Student: The target is a DUF86 domain-containing protein.

Target sequence: MDEQLVAQKLESLRRCIERVESRLPKNLSALLEDVDAQDIISLNLTRAVQMCVDIASHWLAEHAGATSPKTMGQTFEALATSGIIDHGLAERMRKSVGFRNVMVHNYDEVNWEIVFSICKFHLNDFKEFARVFSDMFE

Starting minibinder sequence: QNDDDGIPEEDVRGFAELGAEATAEDKAGGGLEKAIKYAEENIGKSKKFKKIFKETLEKKIKELEAQ

Co-folded model of the target and the binder:
């Protein structure tokens, strides 16, 4: 496994999470009024998901052989089937791919209240994912 | 209303489910009826998204209230 590639992706993921946490206002009203925070959060959330997909895909290419996931979301289920992450985390990560894809599709109509709740209650999923792979290479 | 915005169904479902789970956590203690009315006023345009979001929200709130 290419540790250097995975370490670079893990570092990028950590920075994305830090940017979201540091820019997330304390309340929804503040987020709705702060277009710069909206832009920073959306960009870094979509990047965080992509980094997790990249890490998962890299691991599977090295270990899963001929069985390749068809979608980004299926990538996380393959990790769970391999025993790398639990199925609950895999399911939440799969849902995060859906979230990222909807945001990337051009959401000038993004529902920021839903995004705010996601930032409050699901950023830990990215951290938990990162810990699995960080522990693997440390 | 048709959900013909070109986004795959699994992505719409994922976003709706994750969003509803997070909303339930955020609105815990407000009651199921109030949370559903809130979601109807504040969720996206897609009929499919709204259906999945509401079903997931109801399930998650009931789970949290049973704790």
């Amino acid at each position: 496994m290419d540790e250097q590639l995975v370490a670079q992706k893990l570092e990028s993921l950590r920075r994305c999470i830090e940017r979201v946490e540091s820019r997330l206002p304390k309340n929804l009203s503040a987020l709705l009024e702060d277009v710069d925070a909206q832009d920073i959060i959306s960009l870094n959330l979509t990047r965080a998901v992509q980094m997790c997909v990249d890490i998962a895909s890299h691991w599977l290419a090295e270990h899963a052989g001929a069985t390749s996931p068809k979608t980004m979301g299926q990538t996380f289920e393959a990790l769970a089937t391999s025993g790398i992450i639990d199925h609950g985390l895999a399911e939440r990560m799969r849902k995060s791919v859906g979230f990222r894809n909807v945001m990337v599709h051009n959401y000038d109509e993004v529902n920021w209240e839903i995004v705010f709740s996601i930032c409050k209650f699901h950023l830990n999923d990215f951290k938990e994912f990162a810990r699995v792979f960080s522990d693997m290479f440390e | 209303q048709n959900d013909d915005d070109g986004i795959p169904e699994e992505d719409v479902r994922g976003f709706a489910e994750l969003g509803a789970e997070a909303t339930a956590e955020d609105k815990a203690g407000g009651g199921l009826e109030k949370a559903i009315k809130y979601a109807e006023e504040n969720i996206g345009k897609s009929k499919k998204f709204k259906k999945i979001f509401k079903e997931t929200l109801e399930k998650k709130i009931k789970e949290l209230e049973a704790q």

All structures here, and all verdicts on whether binding rises, falls or holds, are computed rather than measured.

The binder's Asp26 hydrogen-bonds to target Ser117, forms a salt bridge with Lys120 and rests against Phe121. Does predicted binding get worse or better with D26A?

Tutor: Much worse, most likely. The mutant cannot be placed reliably on the target. Alanine has neither charge nor a side-chain hydrogen-bond acceptor, so losing those polar links is the probable cause. The starting design remains our reference.

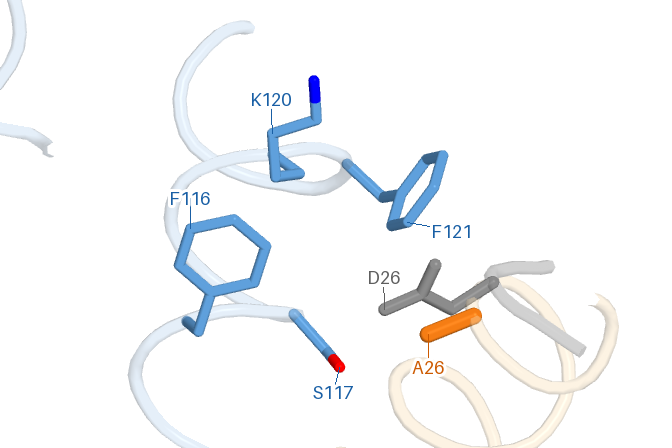
D26A near target Ser117, Lys120 and Phe121, with the old side chain gray, the new one orange and target residues blue. Only one of the repeated predictions is pictured each time, with dashes for its possible hydrogen bonds; the text counts only contacts that most of the models share.

Student: E21Q+D26Q changes that aspartate along with binder Glu21, which pairs with target Lys95. Is this expected to make a better binder?

Tutor: No, a far worse one, with no dependable modelled complex. Glutamine can form hydrogen bonds but not salt bridges, which suggests that charge matters here, though the effects of the two substitutions cannot be separated.

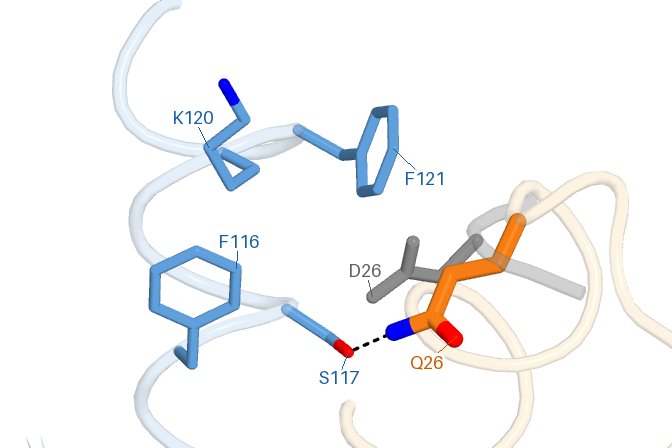
D26Q beside target Ser117, Lys120 and Phe121.

Student: Binder Ile7 lies against target Val102 and His105, and binder Ala22 against target Ser117 and Ile118. True or false: I7T+A22S makes a weaker binder in the predictions.

Tutor: True, it is predicted to be weaker, and its position on the target becomes uncertain. Both substitutions bring hydroxyl groups to largely nonpolar contacts, so either could be responsible.

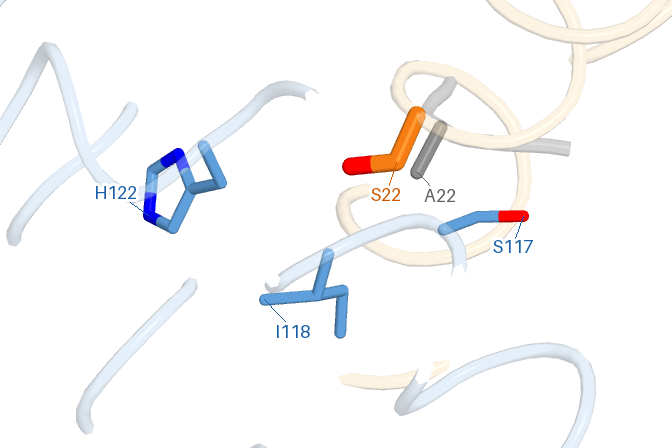
A22S with target Ser117, Ile118 and His122.

Student: Lys45, in a binder loop, has no lasting contact with the target. Does K45F strengthen or weaken the modelled complex?

Tutor: It is predicted to strengthen it. Phe45 reaches target Val102, probably burying nonpolar surface that the flexible, charged lysine leaves uncovered. This mutant becomes the reference.

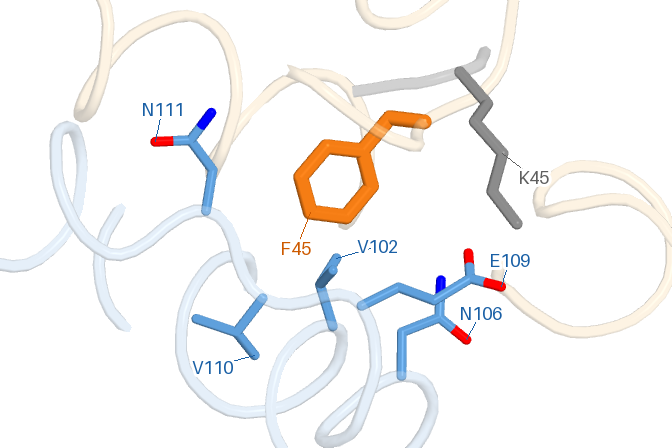
K45F near target Val102, Glu109 and Val110.

Student: Phe15, on the binder's first helix, touches target Phe99, Val102, Ile114 and Ile118. Does F15G impair predicted binding?

Tutor: No, computed binding improves. Gly15 only grazes target Lys95, Gly98 and Phe99, but binder Phe45 gains contact with target Phe99 and Val110, plus a backbone-to-backbone hydrogen bond with Glu109. Removing one ring seems to let another settle in. The reference now carries F15G+K45F.

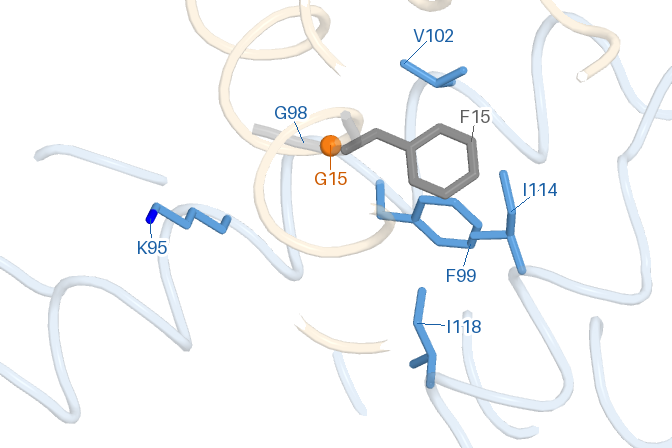
F15G among target Phe99, Val102, Ile114 and Ile118.

Student: In this reference, binder Asp26 still meets target Ser117, Lys120 and Phe121. Does D26A weaken predicted binding here?

Tutor: Yes, severely, and again no trustworthy arrangement emerges. The gains around binder Phe45 apparently cannot replace the aspartate's polar links.

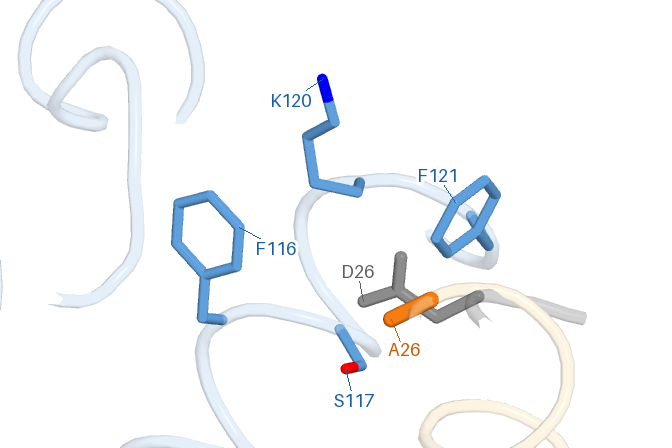
D26A alongside target Phe116, Ser117, Lys120 and Phe121.

Student: Binder Gly15 just brushes target Lys95, Gly98 and Phe99. Should we expect worse or better binding with G15A?

Tutor: Worse, most likely. Ala15 contacts target Phe99 and Val102, but binder Phe49 loses its contact with Phe99. Even a methyl group may crowd the neighbouring rings.

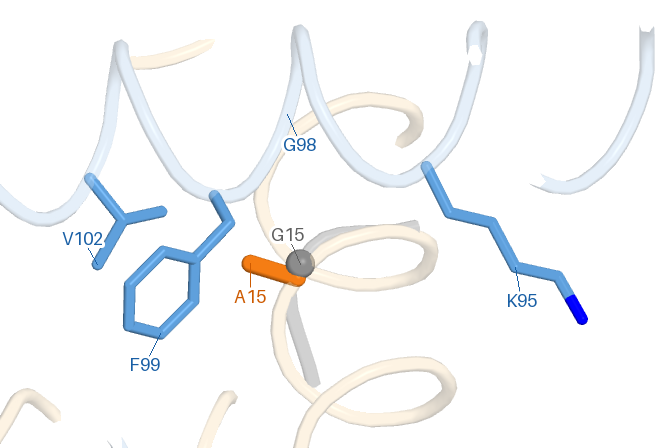
G15A facing target Lys95, Gly98, Phe99 and Val102.

Student: Binder Phe45 nestles among target Phe99, Val102, Val110, Asn111 and Ile114, its backbone bonded to that of Glu109. Does F45S make a better binder, computationally?

Tutor: No, a worse one is predicted. Ser45 merely skims target Glu109, and binder Phe49 parts from target Phe99, although binder Asn42 gains a backbone hydrogen bond with target Asn111. Serine is probably too small and polar to fill the ring's place.

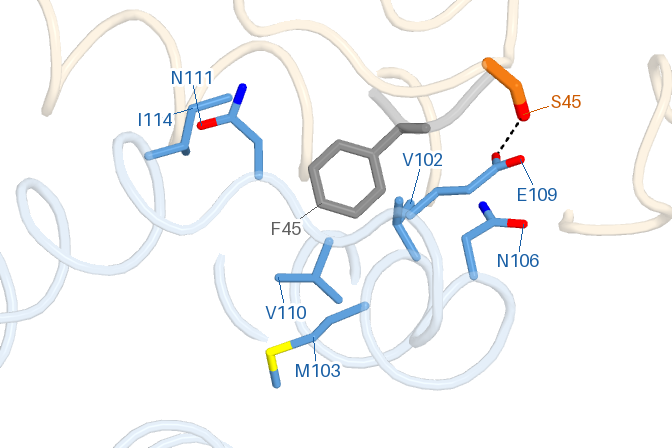
F45S with target Val102, Glu109, Val110 and Asn111.

Student: F45I puts a branched hydrophobic side chain in place of that same ring. True or false: the modelled binding is weaker.

Tutor: True, it is predicted to be much weaker. Ile45 keeps only the contact with target Val102. Hydrophobicity alone seems insufficient, and a side chain that branches next to the backbone may fit poorly where a flat ring fits well.

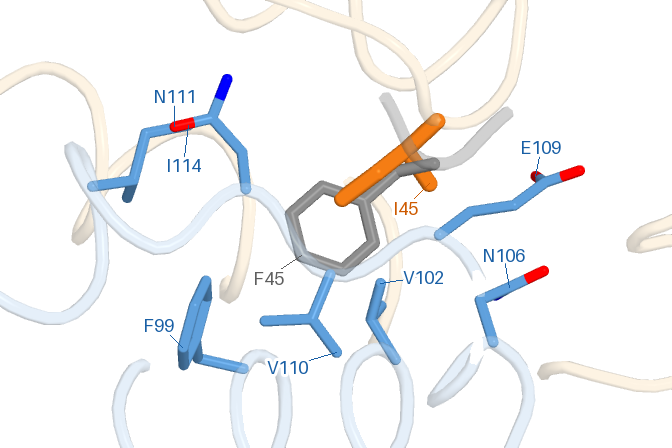
F45I near target Phe99, Val102, Val110 and Ile114.

Student: Glu17, on the binder's first helix, lies along target Lys95 and forms a salt bridge with it. Does E17W strengthen or weaken the predicted complex?

Tutor: It weakens it, by this computation. Trp17 still touches Lys95, but the charge pairing is gone. That loss seems to outweigh new hydrogen bonds from binder Tyr38 to target Glu113 and from binder Asn42 to target Asn111.

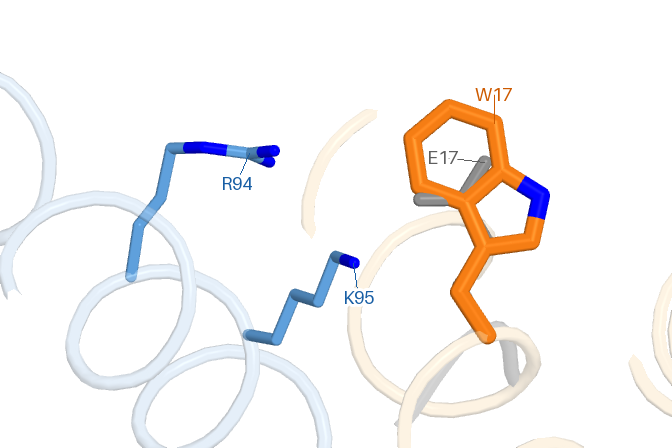
E17W beside target Arg94 and Lys95.

Student: Ile7, in the binder's opening loop, leans on target Val102 and His105. Is I7Y expected to impair binding?

Tutor: Yes, predicted binding is impaired. Tyr7 keeps both partners, and binder Asn42 adds a backbone hydrogen bond with target Asn111, so the contacts do not explain the decline.

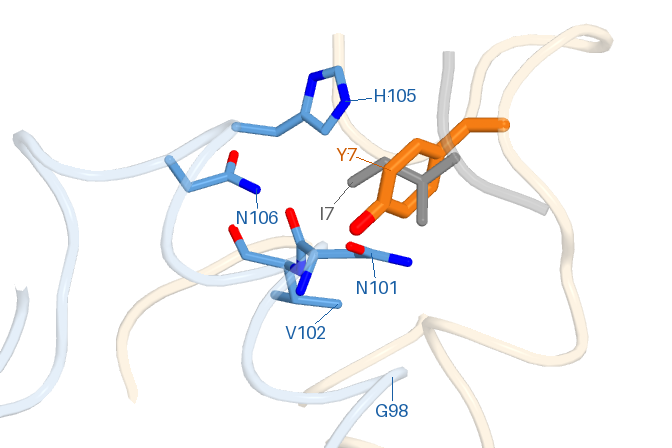
I7Y against target Val102 and His105.

Student: Binder Asp3 lightly touches target His105, while binder Gly15 skims target Lys95, Gly98 and Phe99. Does D3E+G15M weaken computed binding?

Tutor: Yes, greatly. Glu3 has no persistent partner. Met15 presses against target Phe99 and Val102, while binder Phe45 loses target Phe99, Val110 and the backbone bond to Glu109. Those are the contacts that arrived with glycine, so crowding by methionine is plausible, though D3E may contribute.

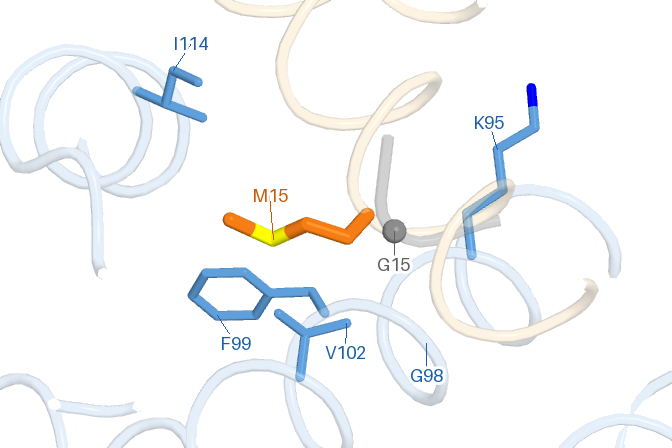
G15M among target Gly98, Phe99, Val102 and Ile114.

Student: On the binder's first helix, Glu25 rests on target Phe121 and Lys27 forms a salt bridge with target Glu113. Is predicted binding worse or better with E25L+K27E?

Tutor: Worse, most likely. Leu25 retains Phe121, but Glu27 puts a negative charge near Glu113. Farther off, binder Ile7 loses its packing with target Val102, as does binder Asp11 with target Asn101. Repulsion is a reasonable suspect, but neither substitution is seen alone.

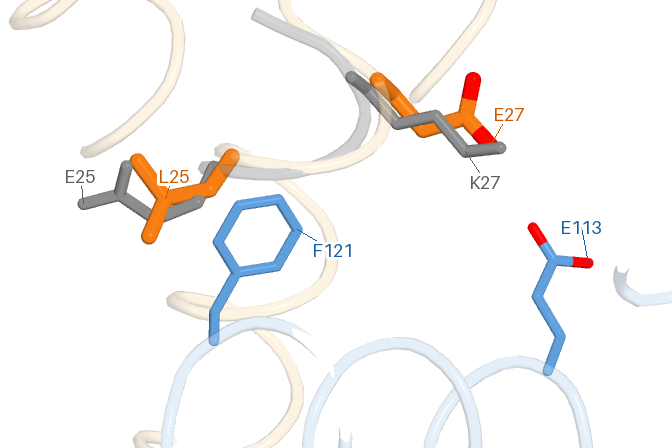
E25L+K27E with target Glu113 and Phe121.

Student: Back at binder Phe45, whose ring sits among target Phe99, Val102, Val110 and Ile114, is F45Q predicted to make a better binder?

Tutor: No, a worse one. Gln45 hydrogen-bonds to the backbone of target Glu109, and binder Asn42 gains its backbone bond with target Asn111. These polar links apparently fail to repay the lost aromatic packing.

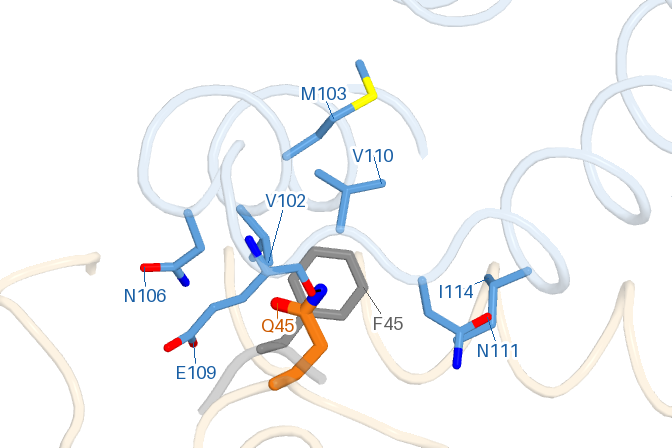
F45Q near target Val102, Glu109, Val110 and Asn111.

Student: Ile43, in the same binder loop, has a backbone hydrogen bond with target Asn111. True or false: I43M lowers the expected affinity.

Tutor: True, the expected affinity falls sharply, and no reliable bound position is found. A backbone bond does not explain this side-chain preference, though isoleucine may help shape the loop.

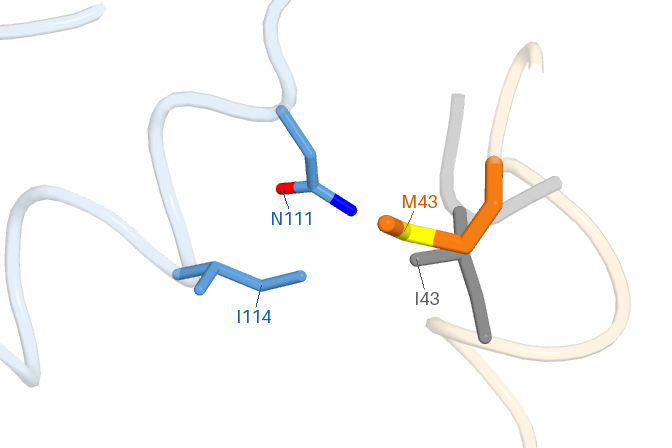
I43M, laid onto the reference's pose, beside target Asn111 and Ile114.

Student: Phe53, on the binder's third helix, contacts target Ile114. Does F53I strengthen or weaken the computed complex?

Tutor: It is predicted to weaken it greatly, leaving the binder's placement unresolved. The shorter isoleucine may fail to reach Ile114, or may disturb the packing of the binder's own helices.

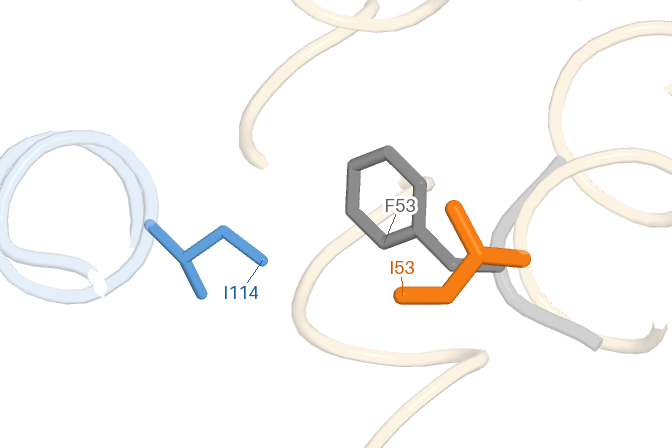
F53I next to target Ile114.

Student: On that helix, binder Phe49 touches target Phe99, Val102 and Ile114. Does F49A impair modelled binding?

Tutor: Yes, modelled binding is badly impaired, with no convincing docked arrangement. Trimming the ring to a methyl group probably leaves a gap over this hydrophobic patch.

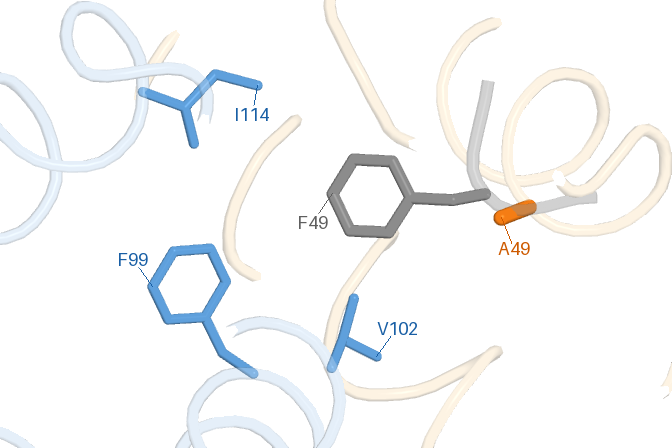
F49A facing target Phe99, Val102 and Ile114.

Student: E17R reverses the charge of binder Glu17, the salt-bridge partner of target Lys95. Does it weaken predicted binding?

Tutor: Yes, by a wide margin, and the complex is too uncertain to read contacts from. Arginine probably repels target Lys95 and nearby Arg94, which fits the milder loss with uncharged tryptophan.

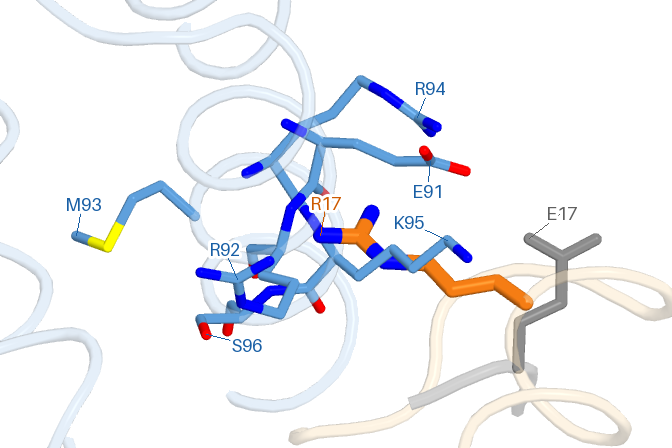
E17R, laid onto the reference's pose, near target Arg94 and Lys95.

Student: Tyr38, on the binder's second helix, lies against target Glu113, and Gly44 in the following loop grazes target Glu109. Does predicted binding get worse or better with Y38W+G44K?

Tutor: Much better, most likely. Trp38 spreads over target Asn111, Glu113 and Ile114 and hydrogen-bonds to Glu113, while Lys44 lies against Glu109. Binder Asn42 gains a backbone bond with target Asn111, binder Ile43 meets target Ile114, and binder Phe45 reaches target Met103. In exchange, Phe45 gives up target Phe99 and the backbone bond to Glu109, and binder Asp26 loses its packing against target Ser117 while keeping the hydrogen bond.

Tryptophan offers a broad ring with a hydrogen-bond donor, and lysine suits an acidic neighbour, so either or both may drive the gain. This mutant becomes the reference.

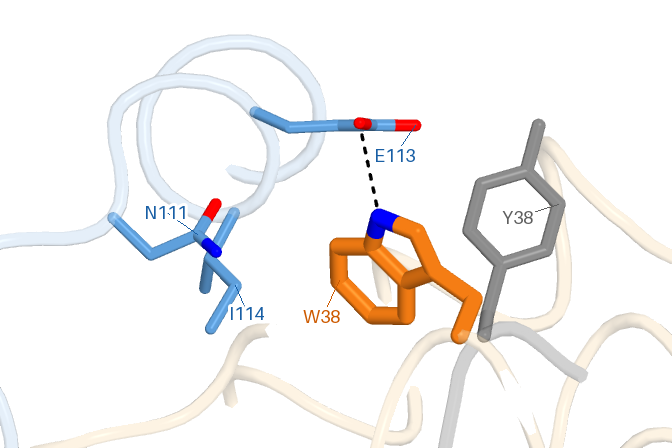
Y38W with target Asn111, Glu113 and Ile114.

Student: Which design comes out best overall?

Tutor: The one carrying F15G+Y38W+G44K+K45F. Its interface is modelled with confidence, and it is predicted to bind far better than the starting design.

Its sequence: QNDDDGIPEEDVRGGAELGAEATAEDKAGGGLEKAIKWAEENIKFSKKFKKIFKETLEKKIKELEAQ

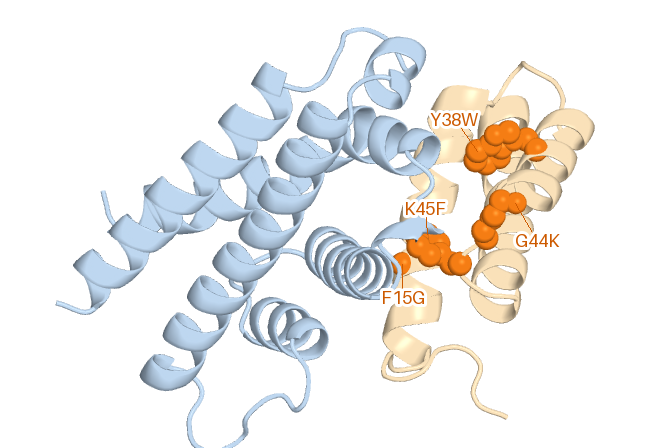
The whole final complex, with the target pale blue, the binder pale orange and side chains that differ from the start as orange spheres.

Student: What does this target want from a binder?

Tutor: The predictions favor aromatic side chains over the hydrophobic surface around target Val102 and Ile114: binder Phe45, Phe49 and Phe53, joined by Trp38, whose benefit is seen only together with Lys44. They favor glycine at binder position 15, apparently to leave the rings room, and isoleucine at positions 7 and 43.

Around that patch they favor complementary charges, most clearly binder Asp26 at target Lys120 and Ser117, and binder Glu17 at target Lys95. Binder Glu21 opposite target Lys95 and binder Lys27 opposite target Glu113 fit the pattern, though their evidence comes from paired substitutions.

They argue against removing or reversing those charges, filling position 15, or trading the phenylalanines at 45, 49 and 53 for smaller or polar residues. A side chain that gains contacts of its own can still lower predicted binding, so judge each substitution by what happens to its neighbours too.